# Side-chain substitutions in a minibinder against a Rap1a immunity protein domain-containing protein

The target was a Rap1a immunity protein domain-containing protein from Betaproteobacteria.

Target sequence: MKLVNVIVCCFLLFPALSKAETDGNELLEMMQHPKGRDASQPFIDDVWLKWNNGLFCIPEENIQDTTFAAVLEYLETHPEVLFRPRRYVIVQALRAGFPCSKD

Starting binder sequence: NNNPPISEESVETLQRLEAASEILKKSEKKADPKTRRIILEAISLIEKAKASIIKGRPERGRELIAELLRTAERL

This is the structural model for those sequences.
């Protein structure tokens, strides 16, 4: 139990102990590859599975197609975010594409 | 735009809270009853902190994280 305590407190206090994450540049390059959908979709799914109907509101119909398209368009039109962490740019792209109407 | 930009700090905090919750859920399976109750309390605090940050109340989220750290000290 002491090891669990130390690990939890370290995650909460010291973000530098987390593994480095690739950025939006690497994500965009991946998405533009001919098989980019298969390569990138797990990272996109990881975000909306956790945060849909919280940080953004994506209709569930064809959700993988619509999230791929929204993230790709966002990265292609927002070069200023490309140096930010992959997870953050996915969150921002989905928030921009799928705002929640119930604030 | 009804979804204003979320800060990078808030997204990072949400991810750290999720990681802590995953660790606590795994430890719950192995815990004795007293320790399990503390773990469940910590998980509940994590969920409340996440909800506050998602709703744009990061100050409340920080208060809940402070309470979470105090709860984790009992582990």
């Amino acid at each position: 139990m002491k090891l669990v305590n130390v690990i939890v407190c370290c995650f909460l206090l010291f973000p530098a102990l987390s593994k480095a994450e690739t950025d939006g540049n690497e994500l965009l390059e991946m998405m533009q590859h001919p098989k980019g959908r298969d390569a990138s979709q797990p990272f996109i799914d990881d975000v909306w599975l956790k945060w849909n109907n919280g940080l953004f509101c994506i209709p569930e119909e064809n959700i993988q197609d619509t999230t791929f398209a929204a993230v790709l368009e966002y990265l292609e039109t927002h070069p200023e975010v490309l140096f930010r962490p992959r997870r953050y740019v996915i969150v921002q792209a989905l928030r921009a594409g799928f705002p929640c109407s119930k604030d | 735009n009804n979804n204003p930009p979320i800060s990078e700090e808030s997204v990072e905090t949400l991810q750290r809270l999720e990681a802590a919750s995953e660790i606590l859920k795994k430890s719950e399976k192995k815990a004795d009853p007293k320790t399990r109750r503390i773990i469940l309390e910590a998980i509940s605090l994590i969920e409340k902190a996440k909800a506050s940050i998602i709703k744009g109340r990061p100050e409340r989220g920080r208060e809940l994280i402070a309470e979470l750290l105090r709860t984790a000290e009992r582990l």

All structures and changes in binding were computed predictions, not measurements.

## 1. E47D

The E47D design scored level with the starting sequence, which remained the parent. In the binder's second helix, neither Glu47 nor the shorter Asp47 made lasting contact with the target, which probably explained the indifference.

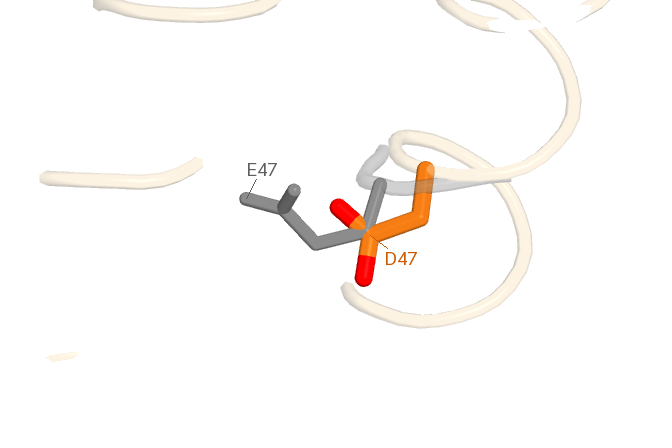
E47D, with the old side chain in gray and the new in orange; target residues, blue in other close-ups, are too distant to appear. Dashes in these pictures mark polar contacts in a single prediction; the text follows the consensus of the predictions, so the two can differ.

## 2. S27A and K50Y

Together, S27A and K50Y scored above the parent sequence, and both were carried forward. In the binder's first helix, Ala27 lay against target Val4, as serine had. In the second, Tyr50 kept lysine's contact with target Trp51 and added target Leu55. The binder repositioned, and its Ile6 backbone exchanged a hydrogen bond to target Tyr88 for one to Arg84. An aromatic ring plausibly suited the hydrophobic patch better than a charged chain, but neither substitution was tested alone.

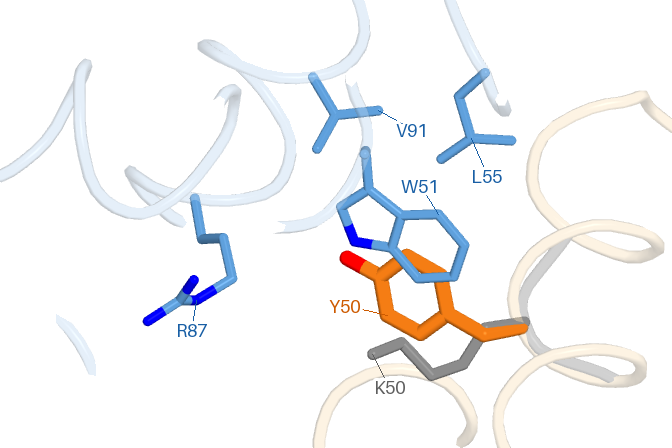
K50Y beside target Trp51, Leu55, Arg87 and Val91, with the old binder superposed on the new pose.

## 3. Q15R

Q15R scored above the parent sequence and was retained. In the binder's first helix, Gln15 had only grazed target Lys19, Glu21 and Pro85, and Arg15 was just as loosely placed near target Ala16, Ser18, Lys19 and Pro85. These contacts did not explain the gain. Elsewhere, however, binder Glu47 joined the interface, meeting target Lys50 and forming a backbone hydrogen bond to Trp51.

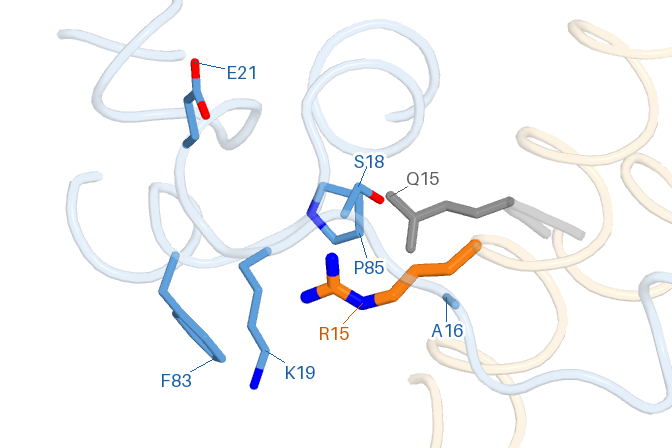
Q15R with target Ala16, Ser18, Lys19, Glu21, Phe83 and Pro85.

## 4. L14F and E18R

The design combining L14F and E18R scored far below the parent sequence and was discarded. Along the first helix, binder Leu14 had rested on target Tyr88, while binder Glu18 formed a salt bridge with target Arg87. The variant could not be placed reliably on the target. Charge repulsion, crowding by the larger ring, or both could have been responsible.

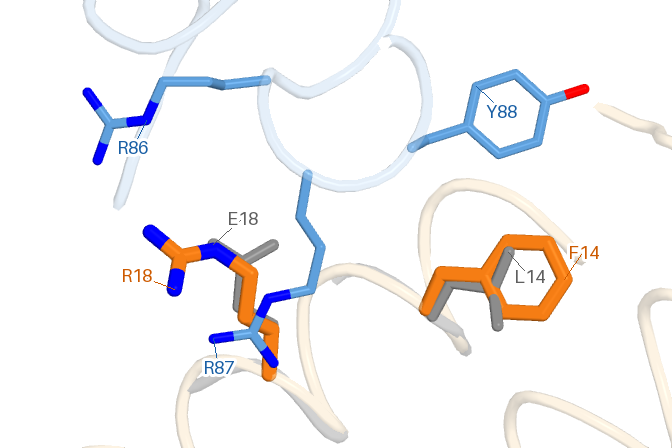
L14F and E18R overlaid on the earlier pose, near target Arg86, Arg87 and Tyr88.

## 5. I23V

With I23V, the design scored about the same as the parent sequence and was not adopted. Binder Ile23, in the first helix, had no persistent partner at this stage, whereas Val23 met target Ile7, Val8 and Phe11. Additional hydrophobic contact near the target's N-terminus thus brought no predicted benefit.

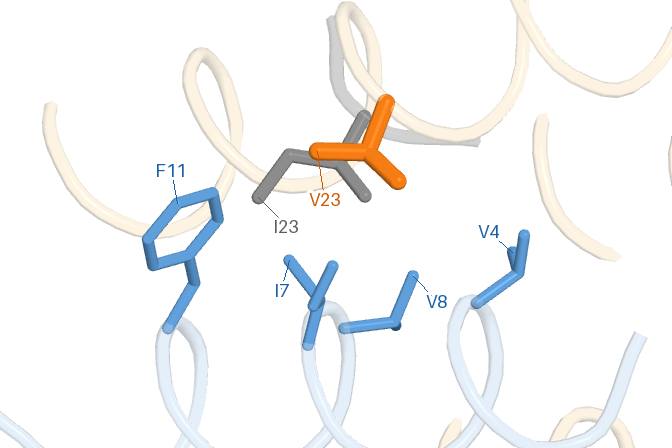
I23V alongside target Val4, Ile7, Val8 and Phe11.

## 6. K25W

K25W scored far below the parent sequence. Binder Lys25, in the first helix, had formed a salt bridge with target Asp46, despite lying near the target's positive Lys50 and Arg87. Tryptophan found no stable partner, and hydrogen bonds to target Arg95 and Trp51 disappeared elsewhere. Losing these polar interactions apparently outweighed any relief from repulsion, and the lysine stayed.

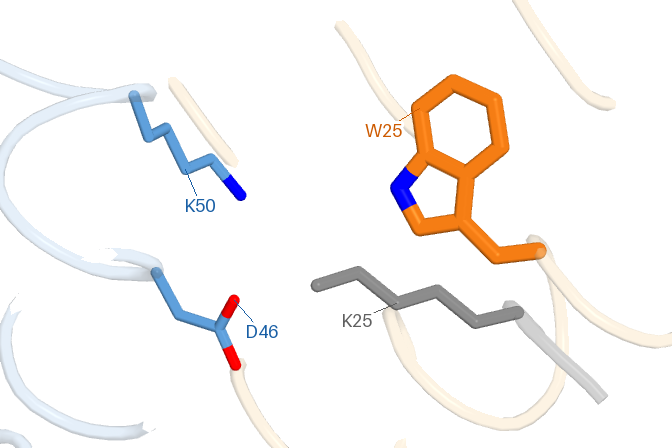
K25W with target Asp46 and Lys50.

## 7. E47D

Introduced into the current parent sequence, E47D scored above it and was kept. Binder Asp47 preserved glutamate's contacts with target Lys50 and Trp51, including the backbone hydrogen bond, and added a salt bridge to Lys50. Meanwhile, binder Glu18 lost its salt bridge to target Arg87 but stayed in contact. The shorter side chain probably positioned its carboxylate better, showing how a substitution that was neutral outside the interface could matter once the position was engaged.

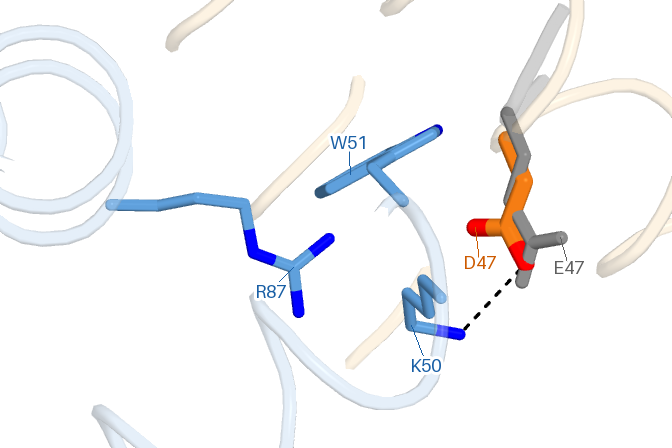
E47D among target Lys50, Trp51 and Arg87.

## 8. R15W and E18M

Pairing R15W with E18M gave a design that scored far below the parent sequence, so neither was kept. Binder Arg15 had contacted target Glu21 and Pro85, and binder Glu18 had lain against target Arg87. No dependable arrangement emerged for the variant. Both substitutions put a hydrophobic residue where a complementary charge had been, a plausible cost, although their effects could not be separated.

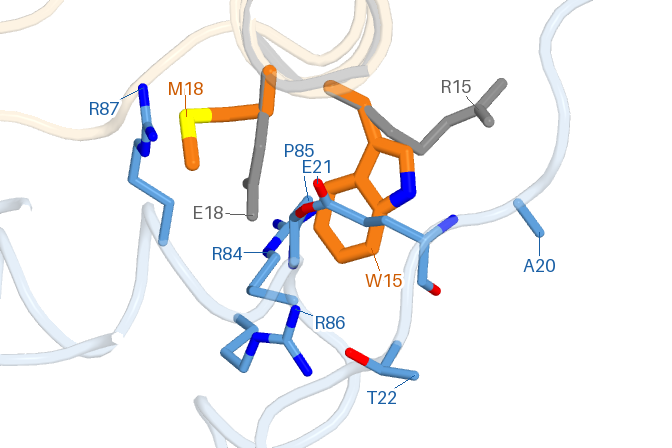
R15W and E18M overlaid on the earlier pose, with target residues including Glu21, Pro85 and Arg87.

## 9. I6G

I6G scored below the parent sequence and was dropped. In the binder's N-terminal loop, Ile6 had leaned on target Tyr88; Gly6 instead made a backbone hydrogen bond to target Arg84. Binder Arg15 also parted from target Glu21. The new bond seemingly did not compensate for the lost packing and glycine's greater flexibility.

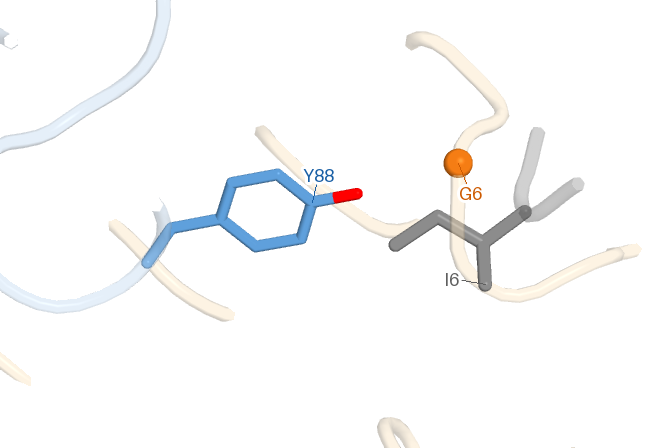
I6G next to target Tyr88.

## 10. D47Y

The D47Y design scored far below the parent sequence. Binder Tyr47 still touched target Lys50 and Trp51, but without aspartate's salt bridge or backbone hydrogen bond. The binder moved, and its Tyr50 lost both target Arg87 and a hydrogen bond to the target's Tyr88 backbone. The bulky, neutral ring appeared to disturb two attachment points at once, and aspartate was retained.

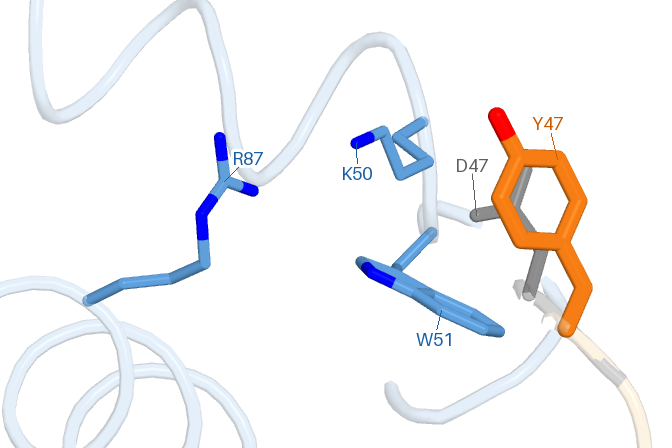
D47Y with target Lys50, Trp51 and Arg87.

## 11. E12D

E12D scored on a par with the parent sequence, which was left unchanged. Binder Glu12, in the first helix, had merely brushed target Pro15, and Asp12 held no consistent contact, so there was probably little to lose.

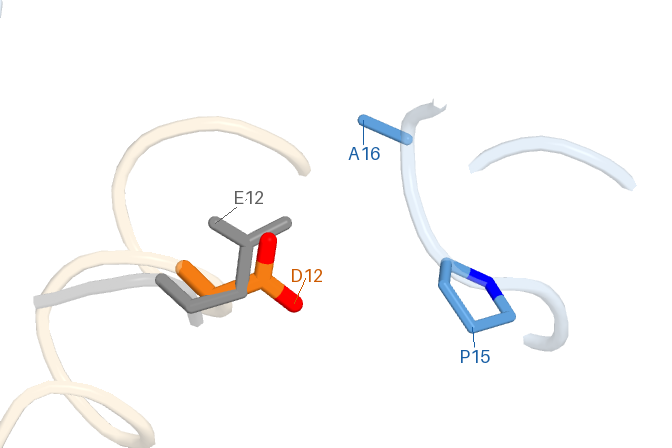
E12D near target Pro15 and Ala16.

## 12. N3M

The N3M design scored about as well as the parent sequence and was not taken further. In the binder's N-terminal loop, Asn3 and Met3 both lay against target Arg95, suggesting that this contact tolerated either a polar or a nonpolar side chain.

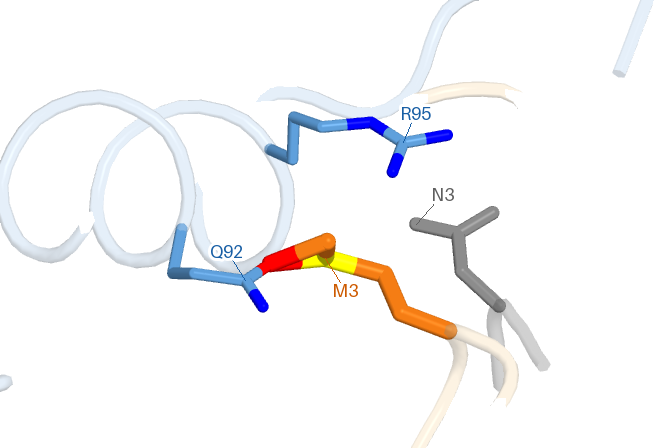
N3M beside target Gln92 and Arg95.

## 13. E18K

On its own, E18K scored far below the parent sequence and was rejected. Binder Glu18 had contacted target Arg87, whereas the lysine variant had no reliably predicted position. A positive charge was probably repelled by this arginine-rich part of the target. Removing the glutamate might therefore also have harmed the paired designs containing E18R and E18M, though this did not clear their accompanying substitutions.

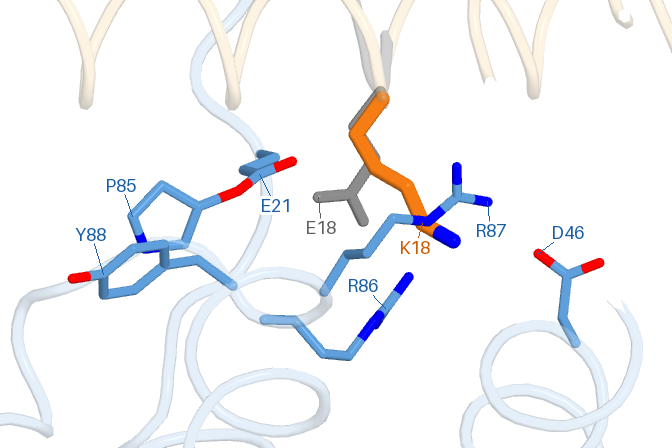
E18K overlaid on the earlier pose, with target residues including Arg86, Arg87 and Tyr88.

## 14. A51Q

A51Q scored far below the parent sequence, and alanine was kept. In the binder's second helix, both Ala51 and Gln51 contacted target Leu55, and binder Tyr50 even gained target Val91. The contacts did not account for the decline, although a larger, polar amide may have been poorly accommodated against leucine.

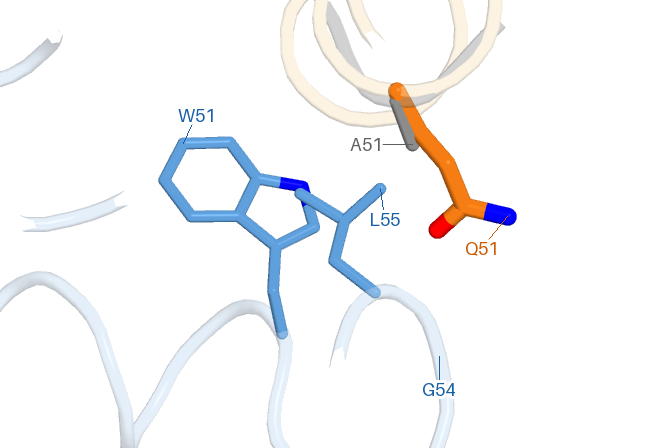
A51Q with target Trp51, Gly54 and Leu55.

## 15. L75D

At the binder's C-terminus, L75D scored level with the parent sequence and was not retained. Binder Leu75 had rested against target Asn5, while Asp75 only skimmed target Lys2 and Asn5. A salt bridge appeared elsewhere, between binder Glu22 and target Arg86, without net predicted benefit.

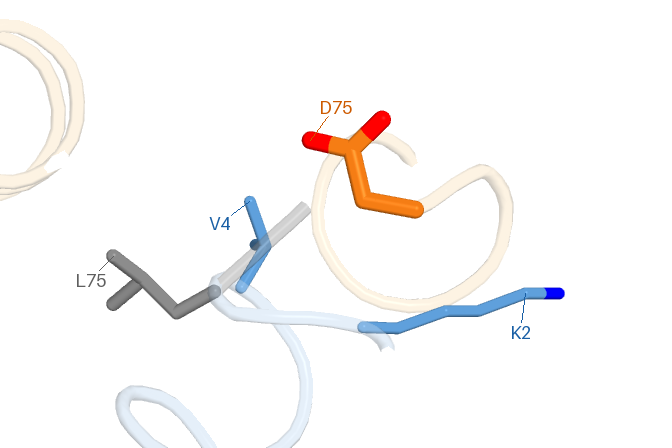
L75D near target Lys2 and Val4, with the old binder superposed on the new pose.

## 16. K55S

K55S scored much like the parent sequence, so lysine remained. Binder Lys55, in the second helix, had contacted target Leu55; serine came only marginally within reach of that residue and target Arg95. New contacts from binder Ala51 and Ile54 may have offset the loss.

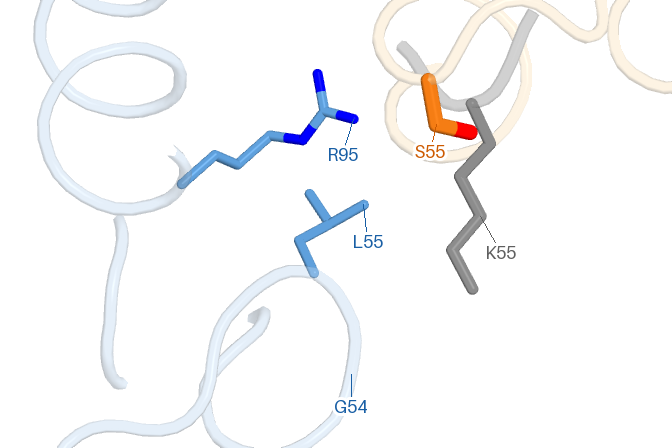
K55S with target Gly54, Leu55 and Arg95.

## 17. V11H

The V11H design scored above the parent sequence and replaced it. In the first helix, binder Val11 had sat against target Arg84 and Pro85. Histidine contacted target Arg84 and Tyr88 and formed a hydrogen bond to the arginine. Its ring offered both a flat surface and a hydrogen-bond acceptor, which probably explained the gain even though binder Arg15 now lay near the like-charged target Arg84.

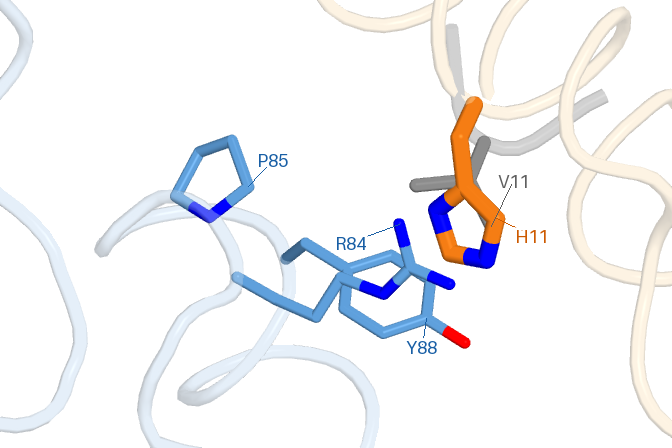
V11H among target Arg84, Pro85 and Tyr88.

## 18. R16L

R16L scored roughly equal to the parent sequence and was set aside. Binder Arg16, in the first helix, had lain across target Phe11, Phe14 and Pro15, whereas leucine scarcely reached Phe11. As the binder resettled, its Arg15 gained a salt bridge to target Glu21 and its Tyr50 lost the hydrogen bond to target Tyr88. These changes may have balanced out.

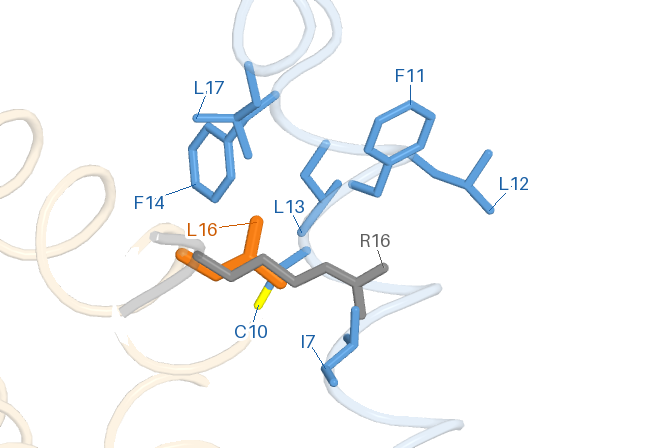
R16L with target residues including Ile7, Phe11 and Phe14.

## 19. D47V

D47V scored below the parent sequence and was not kept. Binder Val47 met target Trp51, Gly54 and Leu55, giving up aspartate's salt bridge to target Lys50 and backbone hydrogen bond to Trp51. The binder changed position, and its Glu8 and His11 lost their bonds to target Arg84. Hydrophobic contact and new hydrogen bonds from the binder's N-terminal loop apparently did not make up for these losses.

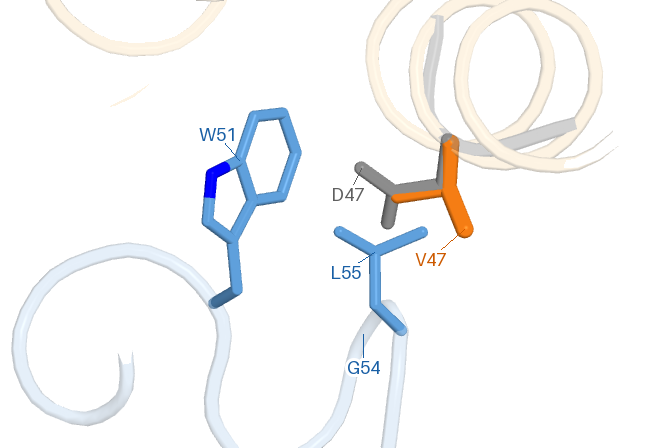
D47V beside target Trp51, Gly54 and Leu55, with the old binder superposed on the new pose.

## The resulting binder

The best sequence was that of design 17, carrying V11H, Q15R, S27A, E47D and K50Y. It scored far above the starting sequence, and its interface was predicted with confidence.

Final binder sequence: NNNPPISEESHETLRRLEAASEILKKAEKKADPKTRRIILEAISLIDKAYASIIKGRPERGRELIAELLRTAERL

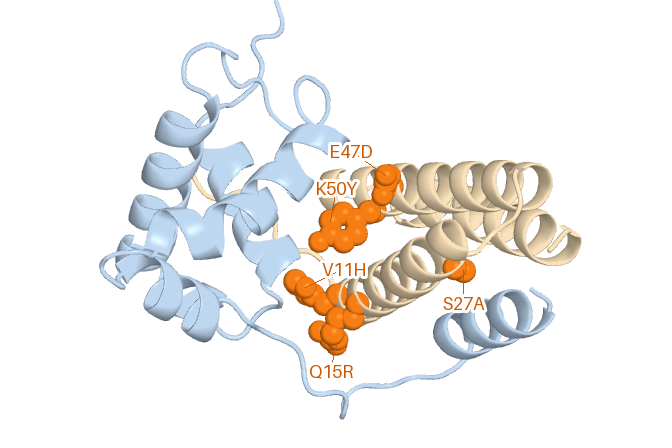
The final complex, with the target in pale blue, the binder in pale orange and the substituted side chains as orange spheres.

## What the predictions favored

On the binder's first helix, the predictions favored acidic and hydrogen-bonding side chains opposite the target's arginines: binder Glu8 and His11 facing target Arg84, and binder Glu18 and Glu22 facing target Arg87. Binder Arg15 was preferred to glutamine near target Glu21, and binder Leu14 supplied hydrophobic contact with target Tyr88.

On the second helix, they favored a short acid at binder position 47, paired with target Lys50, and a small nonpolar residue at position 51, against target Leu55. Binder Tyr50 combined contact with target Trp51 and Arg87 with a hydrogen bond to the Tyr88 backbone, while binder Ile54 lay among target Leu55, Tyr88, Val91 and Arg95. The roles of binder Glu8, Leu14, Glu22, Tyr50 and Ile54 rested on modelled contacts, since none was varied alone.

The substitutions tried at binder positions 3, 12, 16, 23, 55 and 75 made little difference. Those to avoid, according to the predictions, were replacement of binder Glu18, most clearly by lysine, along with tryptophan at 25, tyrosine at 47 and glutamine at 51, and, less severely, valine at 47 and glycine at 6.